# A nanobody interface with RraB, change by change

The target is the ribonuclease E inhibitor RraB from Citromicrobium bathyomarinum, and the binder is a nanobody.

Target sequence: MSVSDERLAAEWATDDEVLRSLASNGDQPEIVRSVDVSFIGDQHQLEALAKDFQADGFELAYWSETDAGEPWLFLKRIQKSDRATIHSMTRRCLQAAEEFGVEHDGWGCMAHNANGPIDNENPA

Starting nanobody: QVQLVESGGGLVQAGGSLRLSCAASGRTFSVNIVGWFRQAPGKEREIVGAISLRYGLTYYADSVRGRVTISRDYAQNTVYLQMNSLKPEDTAVYYCAARRRFGFKGIELEEEYDYWGQGTQVTVSS

Computed backbone of the complex, before any changes:
Amino acid sequence: MSVSDERLAAEWATDDEVLRSLASNGDQPEIVRSVDVSFIGDQHQLEALAKDFQADGFELAYWSETDAGEPWLFLKRIQKSDRATIHSMTRRCLQAAEEFGVEHDGWGCMAHNANGPIDNENPA
Amino acid sequence: QVQLVESGGGLVQAGGSLRLSCAASGRTFSVNIVGWFRQAPGKEREIVGAISLRYGLTYYADSVRGRVTISRDYAQNTVYLQMNSLKPEDTAVYYCAARRRFGFKGIELEEEYDYWGQGTQVTVSS
Repeated sequence: MSVSDERLAAEWATDDEVLRSLASNGDQPEIVRSVDVSFIGDQHQLEALAKDFQADGFELAYWSETDAGEPWLFLKRIQKSDRATIHSMTRRCLQAAEEFGVEHDGWGCMAHNANGPIDNENPA
Repeated sequence: QVQLVESGGGLVQAGGSLRLSCAASGRTFSVNIVGWFRQAPGKEREIVGAISLRYGLTYYADSVRGRVTISRDYAQNTVYLQMNSLKPEDTAVYYCAARRRFGFKGIELEEEYDYWGQGTQVTVSS
């Protein structure tokens, strides 16, 4: 199954929104960090997807579940957060979601600068 | 199911500050984003800002940029909205909302949020 150009362009526009949020939080995209991607769907299909993603350098971050009890898979990869890298990652995720019949839920990471991760937690 | 309860609303003079709280309970482990919305009289409900619970990454609407800060207390399952330099046009009912969707896709769209609080009134007098 292929992902339409229209669907891909829409998802890349969403990626750009997240990249703008990262930038406004002080992110330096050339710094490598852990980036999470997530999928929701059938357990067996998600396990197959996770195995397939090992070839792309992803590893299991953790499993969770939705309120309805649907399996929810999180994978992680050490990478930069530059636009080209994120757009390539999103294309791969959308292709896998179509191939395995699951939903690509999105991606996320902490903003990073030269001093490491930036956390907006309310101080004690 | 997730329950959200806002608190901290009230009457404040223009130029003042106010901190709203959004306490979450229930199956909170499935929530990834908390957003703050507001609805002024006669207007549609609009986003104020949002925070990723996992990453602490924040988003702010242009209308409030520089005047609000969203933060989280992970241990208390609580998200805060700190508003400074308040103006009469900030008068509205403020809602917290939570969503399961992990990424920021459609962060400003109220239909992307699965759970909603009942709202708290903020009134800014001139």

Residues are numbered sequentially along each chain, without an antibody numbering scheme. Every structure and every shift in binding described here is a computed prediction, unconfirmed by experiment.

The starting design binds in the model mainly through CDR2 and CDR3. Its Phe102 lies across target strand residues Asp36, Ser38, Phe74 and Gly106 to Gly108, and its Tyr55 covers the neighbouring Gly108 to Met110. Binder Leu57 and Phe104 rest against a target helix, between Val18 and Asn25, while binder Arg101 and Lys105 pair with target Glu103 and Glu11, respectively.

Each variant is made from, and compared with, the template: the best design so far.

## CDR2 and CDR3 against the helix and strands

What does p.Leu57Tyr do in CDR2?

Prediction: The rank is about the same. Leucine touches target Ser21, Leu22 and Asn25; tyrosine trades Asn25 for Val18, and binder Thr58 loses a hydrogen bond to Asn25. The ring seems to offer comparable cover for the helix. The starting design remains the template.

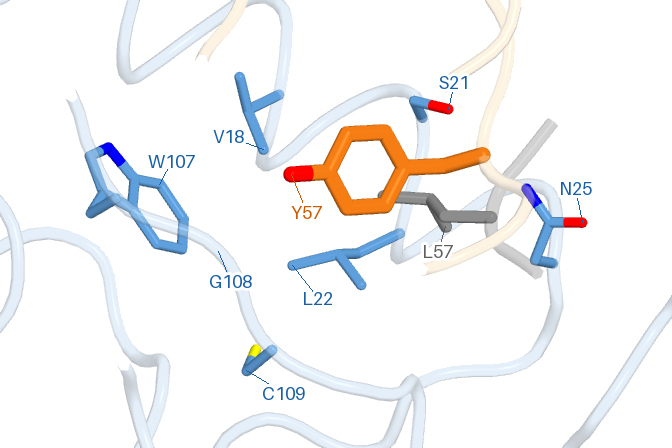
The p.Leu57Tyr change near target Val18, Ser21, Leu22 and Asn25, with the old side chain gray, the new one orange and target residues blue. Here and below, any dashes link polar atoms that lie close in one sampled model; only those that persist from model to model count as bonds in the text.

How does p.Arg101Met fare in CDR3?

Prediction: Binding is essentially unchanged. Arginine forms a salt bridge with target Glu103, whereas neutral methionine only grazes target Asp105. That charge pair appears dispensable here, perhaps because water competes for it. The template keeps Arg101.

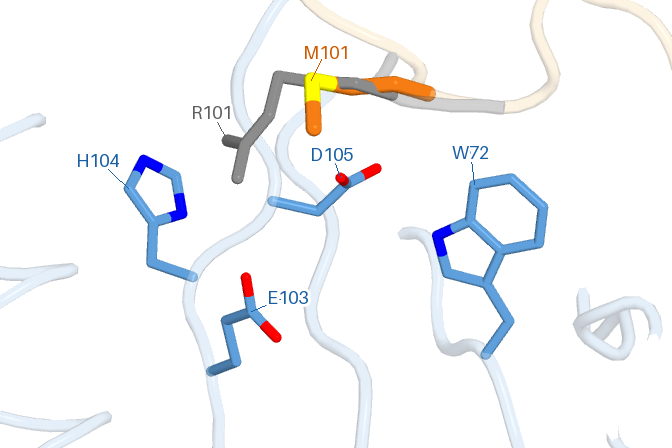
The p.Arg101Met change beside target Glu103 and Asp105.

What follows from p.Asn32Met + p.Tyr55Gly + p.Phe102Val?

Prediction: A large loss, and the variant is dropped. The model cannot place it reliably, so its contacts are unknown. Binder Asn32 only brushes target Trp72, but Tyr55 and Phe102 cover much of the strand surface and adjoining loop. Removing both rings is a plausible cause, though no single change is isolated.

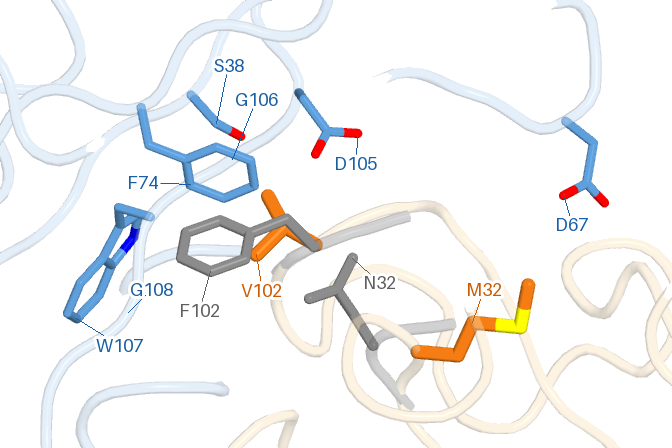
The p.Phe102Val and p.Asn32Met changes, laid onto the template's pose, with target Ser38, Asp67, Phe74 and Trp107.

Where does p.Arg101Asp + p.Phe104Asp + p.Tyr115Leu rank?

Prediction: Roughly level with the template, which stays. These CDR3 changes give up the salt bridge to target Glu103, the ring against Val18 and Ser21, and a hydrogen bond to Asp67. Binder Asp104 just skims the helix, while framework Tyr74 gains contact with target Glu121. The contacts do not readily explain such tolerance.

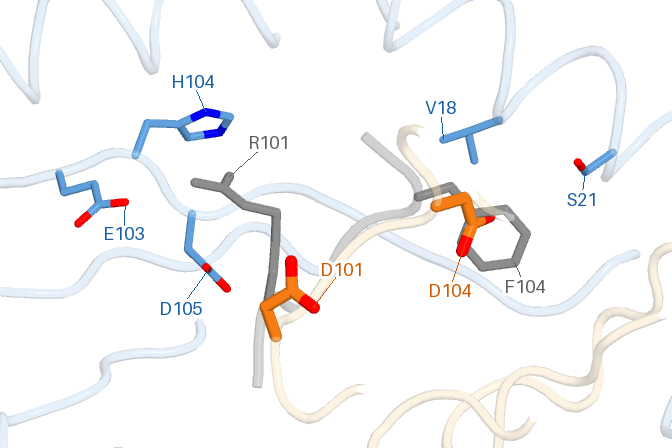
The p.Phe104Asp and p.Arg101Asp changes near target Val18, Ser21 and Glu103.

What is the effect of p.Lys105Asn + p.Glu108Tyr in CDR3?

Prediction: No clear gain or loss, so neither is kept. Asparagine retains lysine's contact with target Thr14 but loses the Glu11 salt bridge and the proximity to positive Arg7. Tyrosine removes a negative charge beside target Glu17 while hardly touching it. Lost attraction and relieved repulsion may cancel.

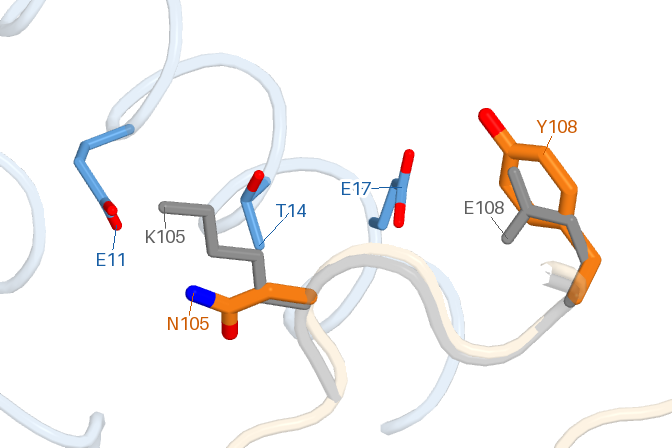
The p.Lys105Asn and p.Glu108Tyr changes by target Glu11, Thr14 and Glu17.

How does the model judge p.Leu57Arg + p.Phe102Tyr + p.Gly106Ser?

Prediction: Much less likely to bind, with no dependable pose, so the template stands. A charge replaces the leucine against target Leu22, a hydroxyl joins the ring lying on the strands, and serine replaces a flexible CDR3 glycine at the fringe of target Glu17. Burying polar groups or restricting the loop could each be costly; their effects cannot be separated.

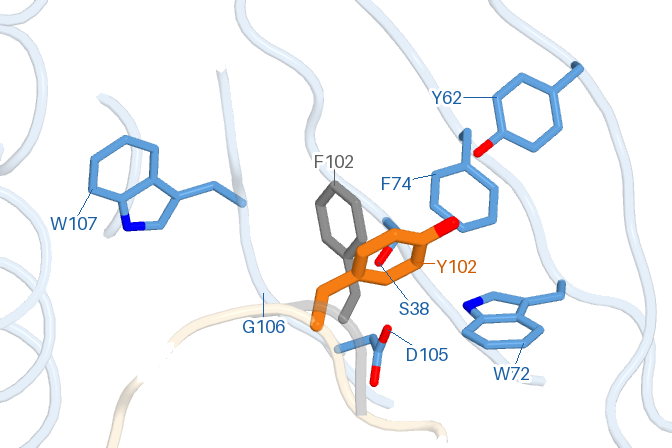
The p.Phe102Tyr change, laid onto the template's pose, among target Ser38, Tyr62, Phe74 and Trp107.

What happens with p.Leu57Ala?

Prediction: Binding is far weaker, and the variant is discarded. No trustworthy pose emerges, but alanine's methyl group is presumably too short to cover target Ser21, Leu22 and Asn25. Since tyrosine is tolerated, binder position 57 appears to need bulk more than one exact shape.

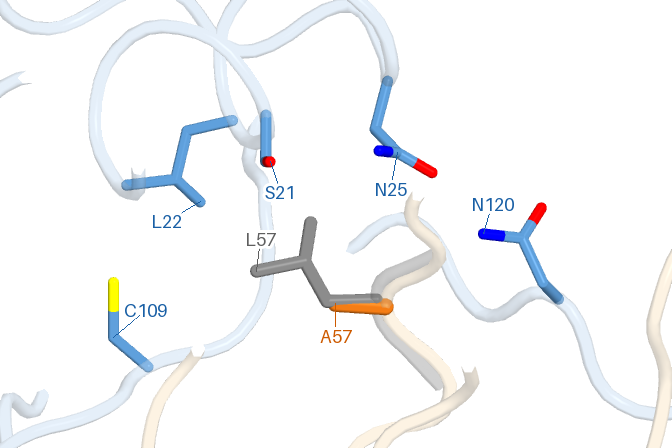
The p.Leu57Ala change, laid onto the template's pose, facing target Ser21, Leu22 and Asn25.

## CDR3 between helix and strand

What comes of p.Phe104Trp + p.Tyr115Trp?

Prediction: A large gain, making this the new template. Binder Trp104 keeps phenylalanine's contacts with target Val18 and Ser21 and extends to Glu17. Binder Trp115 leans against target Asp67, where tyrosine made a hydrogen bond. Binder Gly103 also gains a backbone-to-backbone hydrogen bond with target Asp105. Broader rings may seat the loop better, but neither change can claim the credit alone.

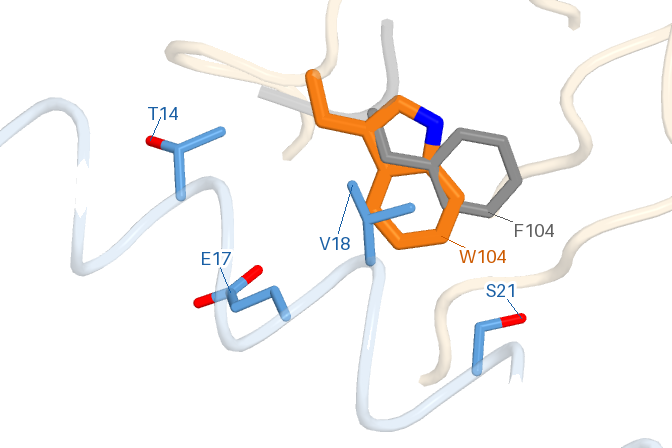
The p.Phe104Trp change against target Glu17, Val18 and Ser21.

How does p.Gly103Pro compare?

Prediction: It ranks lower, so glycine stays. Proline touches target Asp105 and Gly106, but lacks the amide hydrogen that lets glycine donate a backbone hydrogen bond. The backbone bonds from both binder positions 102 and 103 to Asp105 disappear, which probably outweighs the added contact.

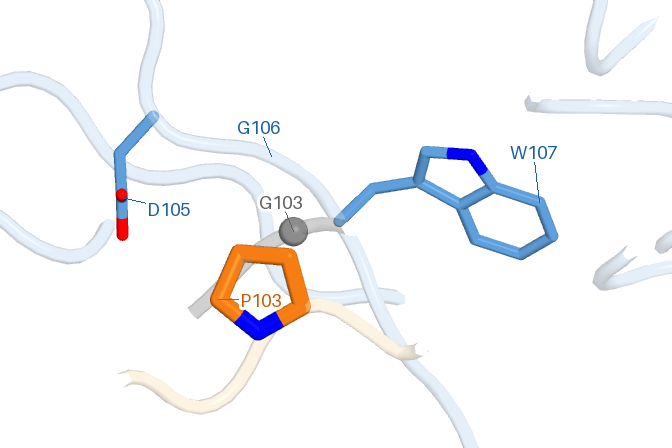
The p.Gly103Pro change beside target Asp105, Gly106 and Trp107.

What does p.Thr58Gln + p.Lys105Arg + p.Glu111Gly bring?

Prediction: Stronger binding, and all three enter the template. In CDR2, Gln58 keeps threonine's backbone bond to target Ser21 and adds a hydrogen bond to Asn25. Binder Arg105 retains lysine's salt bridge with target Glu11 and also reaches Glu103 and the His104 backbone. Binder position 111 has no lasting contact before or after. Longer polar reach may help, though the contributions are mixed.

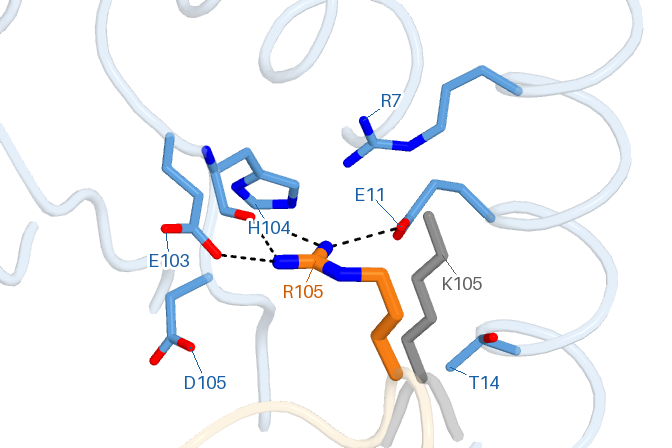
The p.Lys105Arg change among target Arg7, Glu11, Glu103 and His104.

What does the reversal p.Arg105Lys do?

Prediction: The rank hardly moves, and Arg105 stays. Lysine loses the links to target Glu11, Glu103 and His104 while remaining near Arg7. Arginine's network therefore seems unnecessary for the preceding gain, which points toward binder Gln58 or Gly111 without distinguishing them.

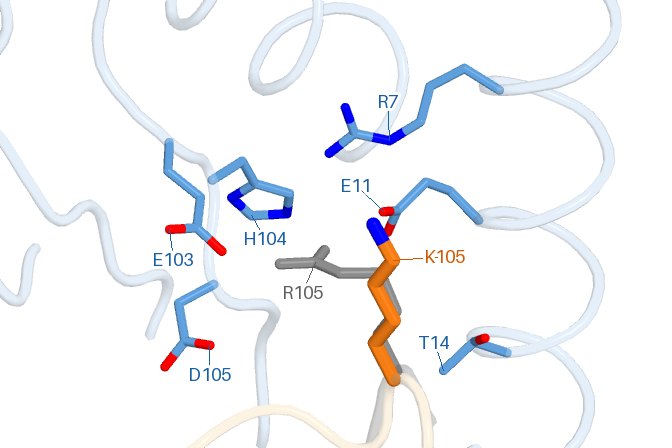
The p.Arg105Lys change near target Arg7, Glu11 and Glu103.

## The polar rim and neighbouring rings

How does p.Arg54Leu fare in CDR2?

Prediction: About as likely to bind as the template, which is retained. Arginine's hydrogen bond to target Tyr62 gives way to a faint contact with Met110. Salt bridges to target Glu17 and Asp67 also lapse, while binder Arg101 and Phe102 settle against target Asp105. The Tyr62 bond appears optional.

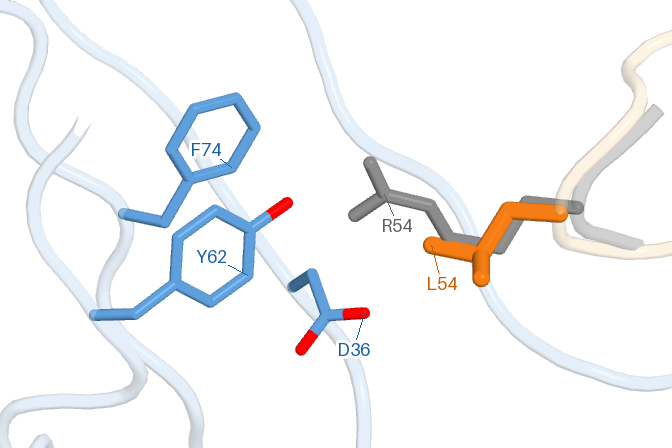
The p.Arg54Leu change near target Asp36, Tyr62 and Phe74.

What results from p.Arg100Glu + p.Arg101Gly + p.Trp104Phe in CDR3?

Prediction: A loss, and the variant is set aside. Binder Glu100 still touches target Thr66 and Trp72, but swaps arginine's Asp67 salt bridge for a bond to that residue's backbone. Glycine forfeits the salt bridges to target Glu103 and Asp105. Phenylalanine meets target Glu17 and Val18 as tryptophan does, with a smaller ring. This variant alone cannot assign the cost.

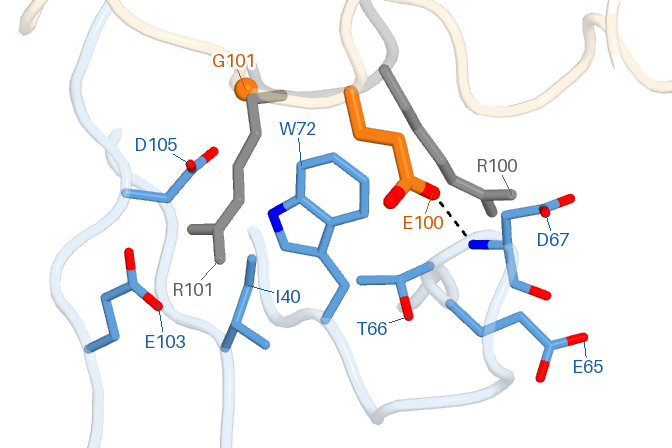
The p.Arg100Glu and p.Arg101Gly changes with target Thr66, Asp67, Trp72, Glu103 and Asp105.

Where does p.Tyr55Trp + p.Gln58Tyr + p.Arg105Ser land?

Prediction: Far below the template, with a shifted pose, so it is not kept. Binder Trp55 still covers target Gly108 to Met110 and gains a backbone bond to Asn120, but loses tyrosine's hydrogen bond to Asp36. Binder Tyr58 lets go of target Ser21 and Asn25, and binder Ser105 makes none of arginine's contacts. As position 105 tolerates other substitutions, the CDR2 changes are the likelier suspects.

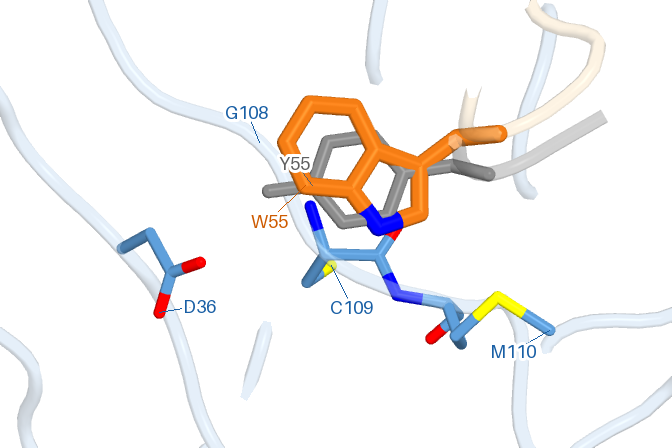
The p.Tyr55Trp change by target Asp36, Gly108, Cys109 and Met110.

What does p.Arg100Glu do by itself?

Prediction: It ranks higher and becomes the template. Glutamate gives up arginine's bond to the target Glu65 backbone and salt bridge with Asp67, keeps Thr66 and Trp72, and hydrogen-bonds to the Asp67 backbone. Two negative charges now sit close together, but CDR1 Arg27 pairs with Asp67 and binder Phe102 gains Trp72, which may more than compensate. The earlier loss in a variant containing this change thus points to p.Arg101Gly, p.Trp104Phe or both.

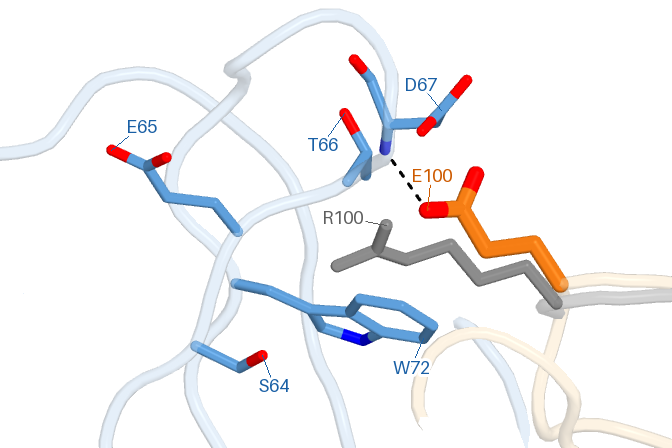
The p.Arg100Glu change beside target Glu65, Thr66, Asp67 and Trp72.

## The centre of CDR3

What is the outcome of p.Gly103Trp?

Prediction: Much weaker binding, so Gly103 is retained. Tryptophan contacts target Thr14, Gly106 and Trp107, but glycine's backbone bonding to Asp105 vanishes, and binder Leu57 and Gln58 lose Ser21. Together with the proline result, this suggests that a side chain here obstructs the loop's close approach to the strand.

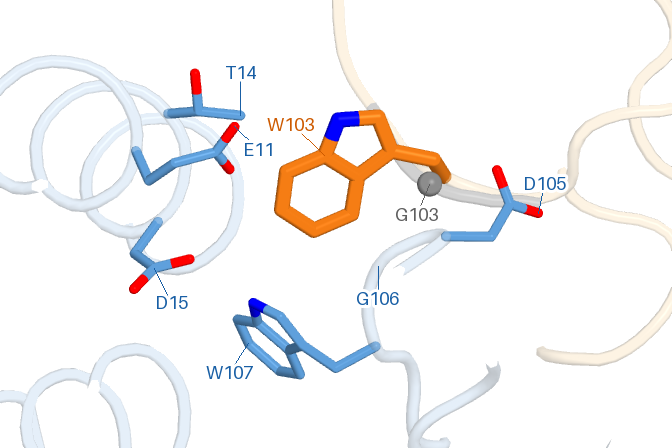
The p.Gly103Trp change among target Thr14, Asp105, Gly106 and Trp107.

How does p.Arg101Asn + p.Trp104His compare?

Prediction: A large loss, leaving the template in place. Asparagine drops arginine's contact with target Ile40 and salt bridge with Glu103. Histidine keeps target Val18 and hydrogen-bonds to Ser21, but no longer covers Glu17. Reduced helix coverage is a plausible cause, yet the changes are not separated, and the starting design tolerates aspartate at both positions.

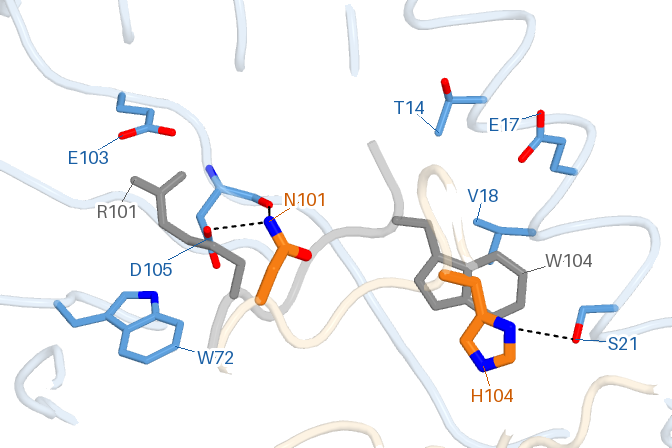
The p.Trp104His and p.Arg101Asn changes near target Glu17, Val18, Ser21 and Glu103.

## What this target wants from a binder

The best design carries p.Thr58Gln + p.Arg100Glu + p.Phe104Trp + p.Lys105Arg + p.Glu111Gly + p.Tyr115Trp. It ranks far above the start, and its interface is modelled with confidence.

Final nanobody: QVQLVESGGGLVQAGGSLRLSCAASGRTFSVNIVGWFRQAPGKEREIVGAISLRYGLQYYADSVRGRVTISRDYAQNTVYLQMNSLKPEDTAVYYCAARERFGWRGIELEGEYDWWGQGTQVTVSS

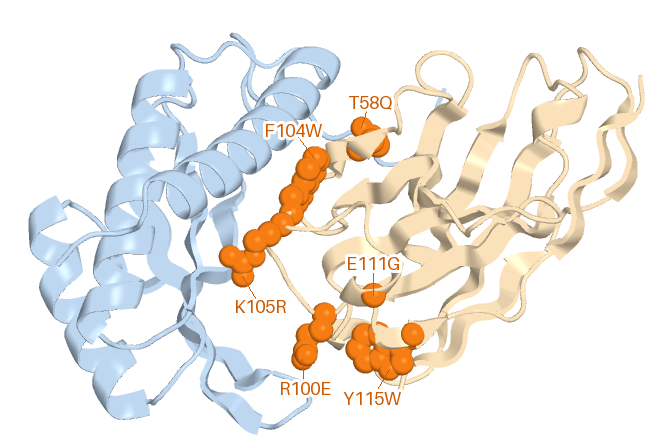
The whole final complex, with the target pale blue, the binder pale orange and side chains that differ from the start as orange spheres.

The predictions favor covering the target's helix and strands with bulky side chains. Binder position 57 needs something like leucine or tyrosine against target Ser21 and Leu22. The best design also places Trp104 on target Glu17, Val18 and Ser21, Phe102 across the strands, and Tyr55 beside target Asp36, although those three positions are varied only in combinations. Glycine is favored at binder position 103, where the backbone bonds to target Asp105.

Around this core, the model prefers binder Glu100 at the target's Asp67 loop, with binder Arg27 supplying a countercharge. Binder Gln58, reaching target Asn25, belongs to a favorable combination. Binder positions 54 and 105 are more permissive, as is 101 in the starting design, so an extra salt bridge is no guarantee of a predicted gain.

The predictions argue against shrinking position 57 to alanine, placing proline or tryptophan at 103, removing the rings at 55 and 102 together, or cutting back Arg101 and Trp104 at the same time.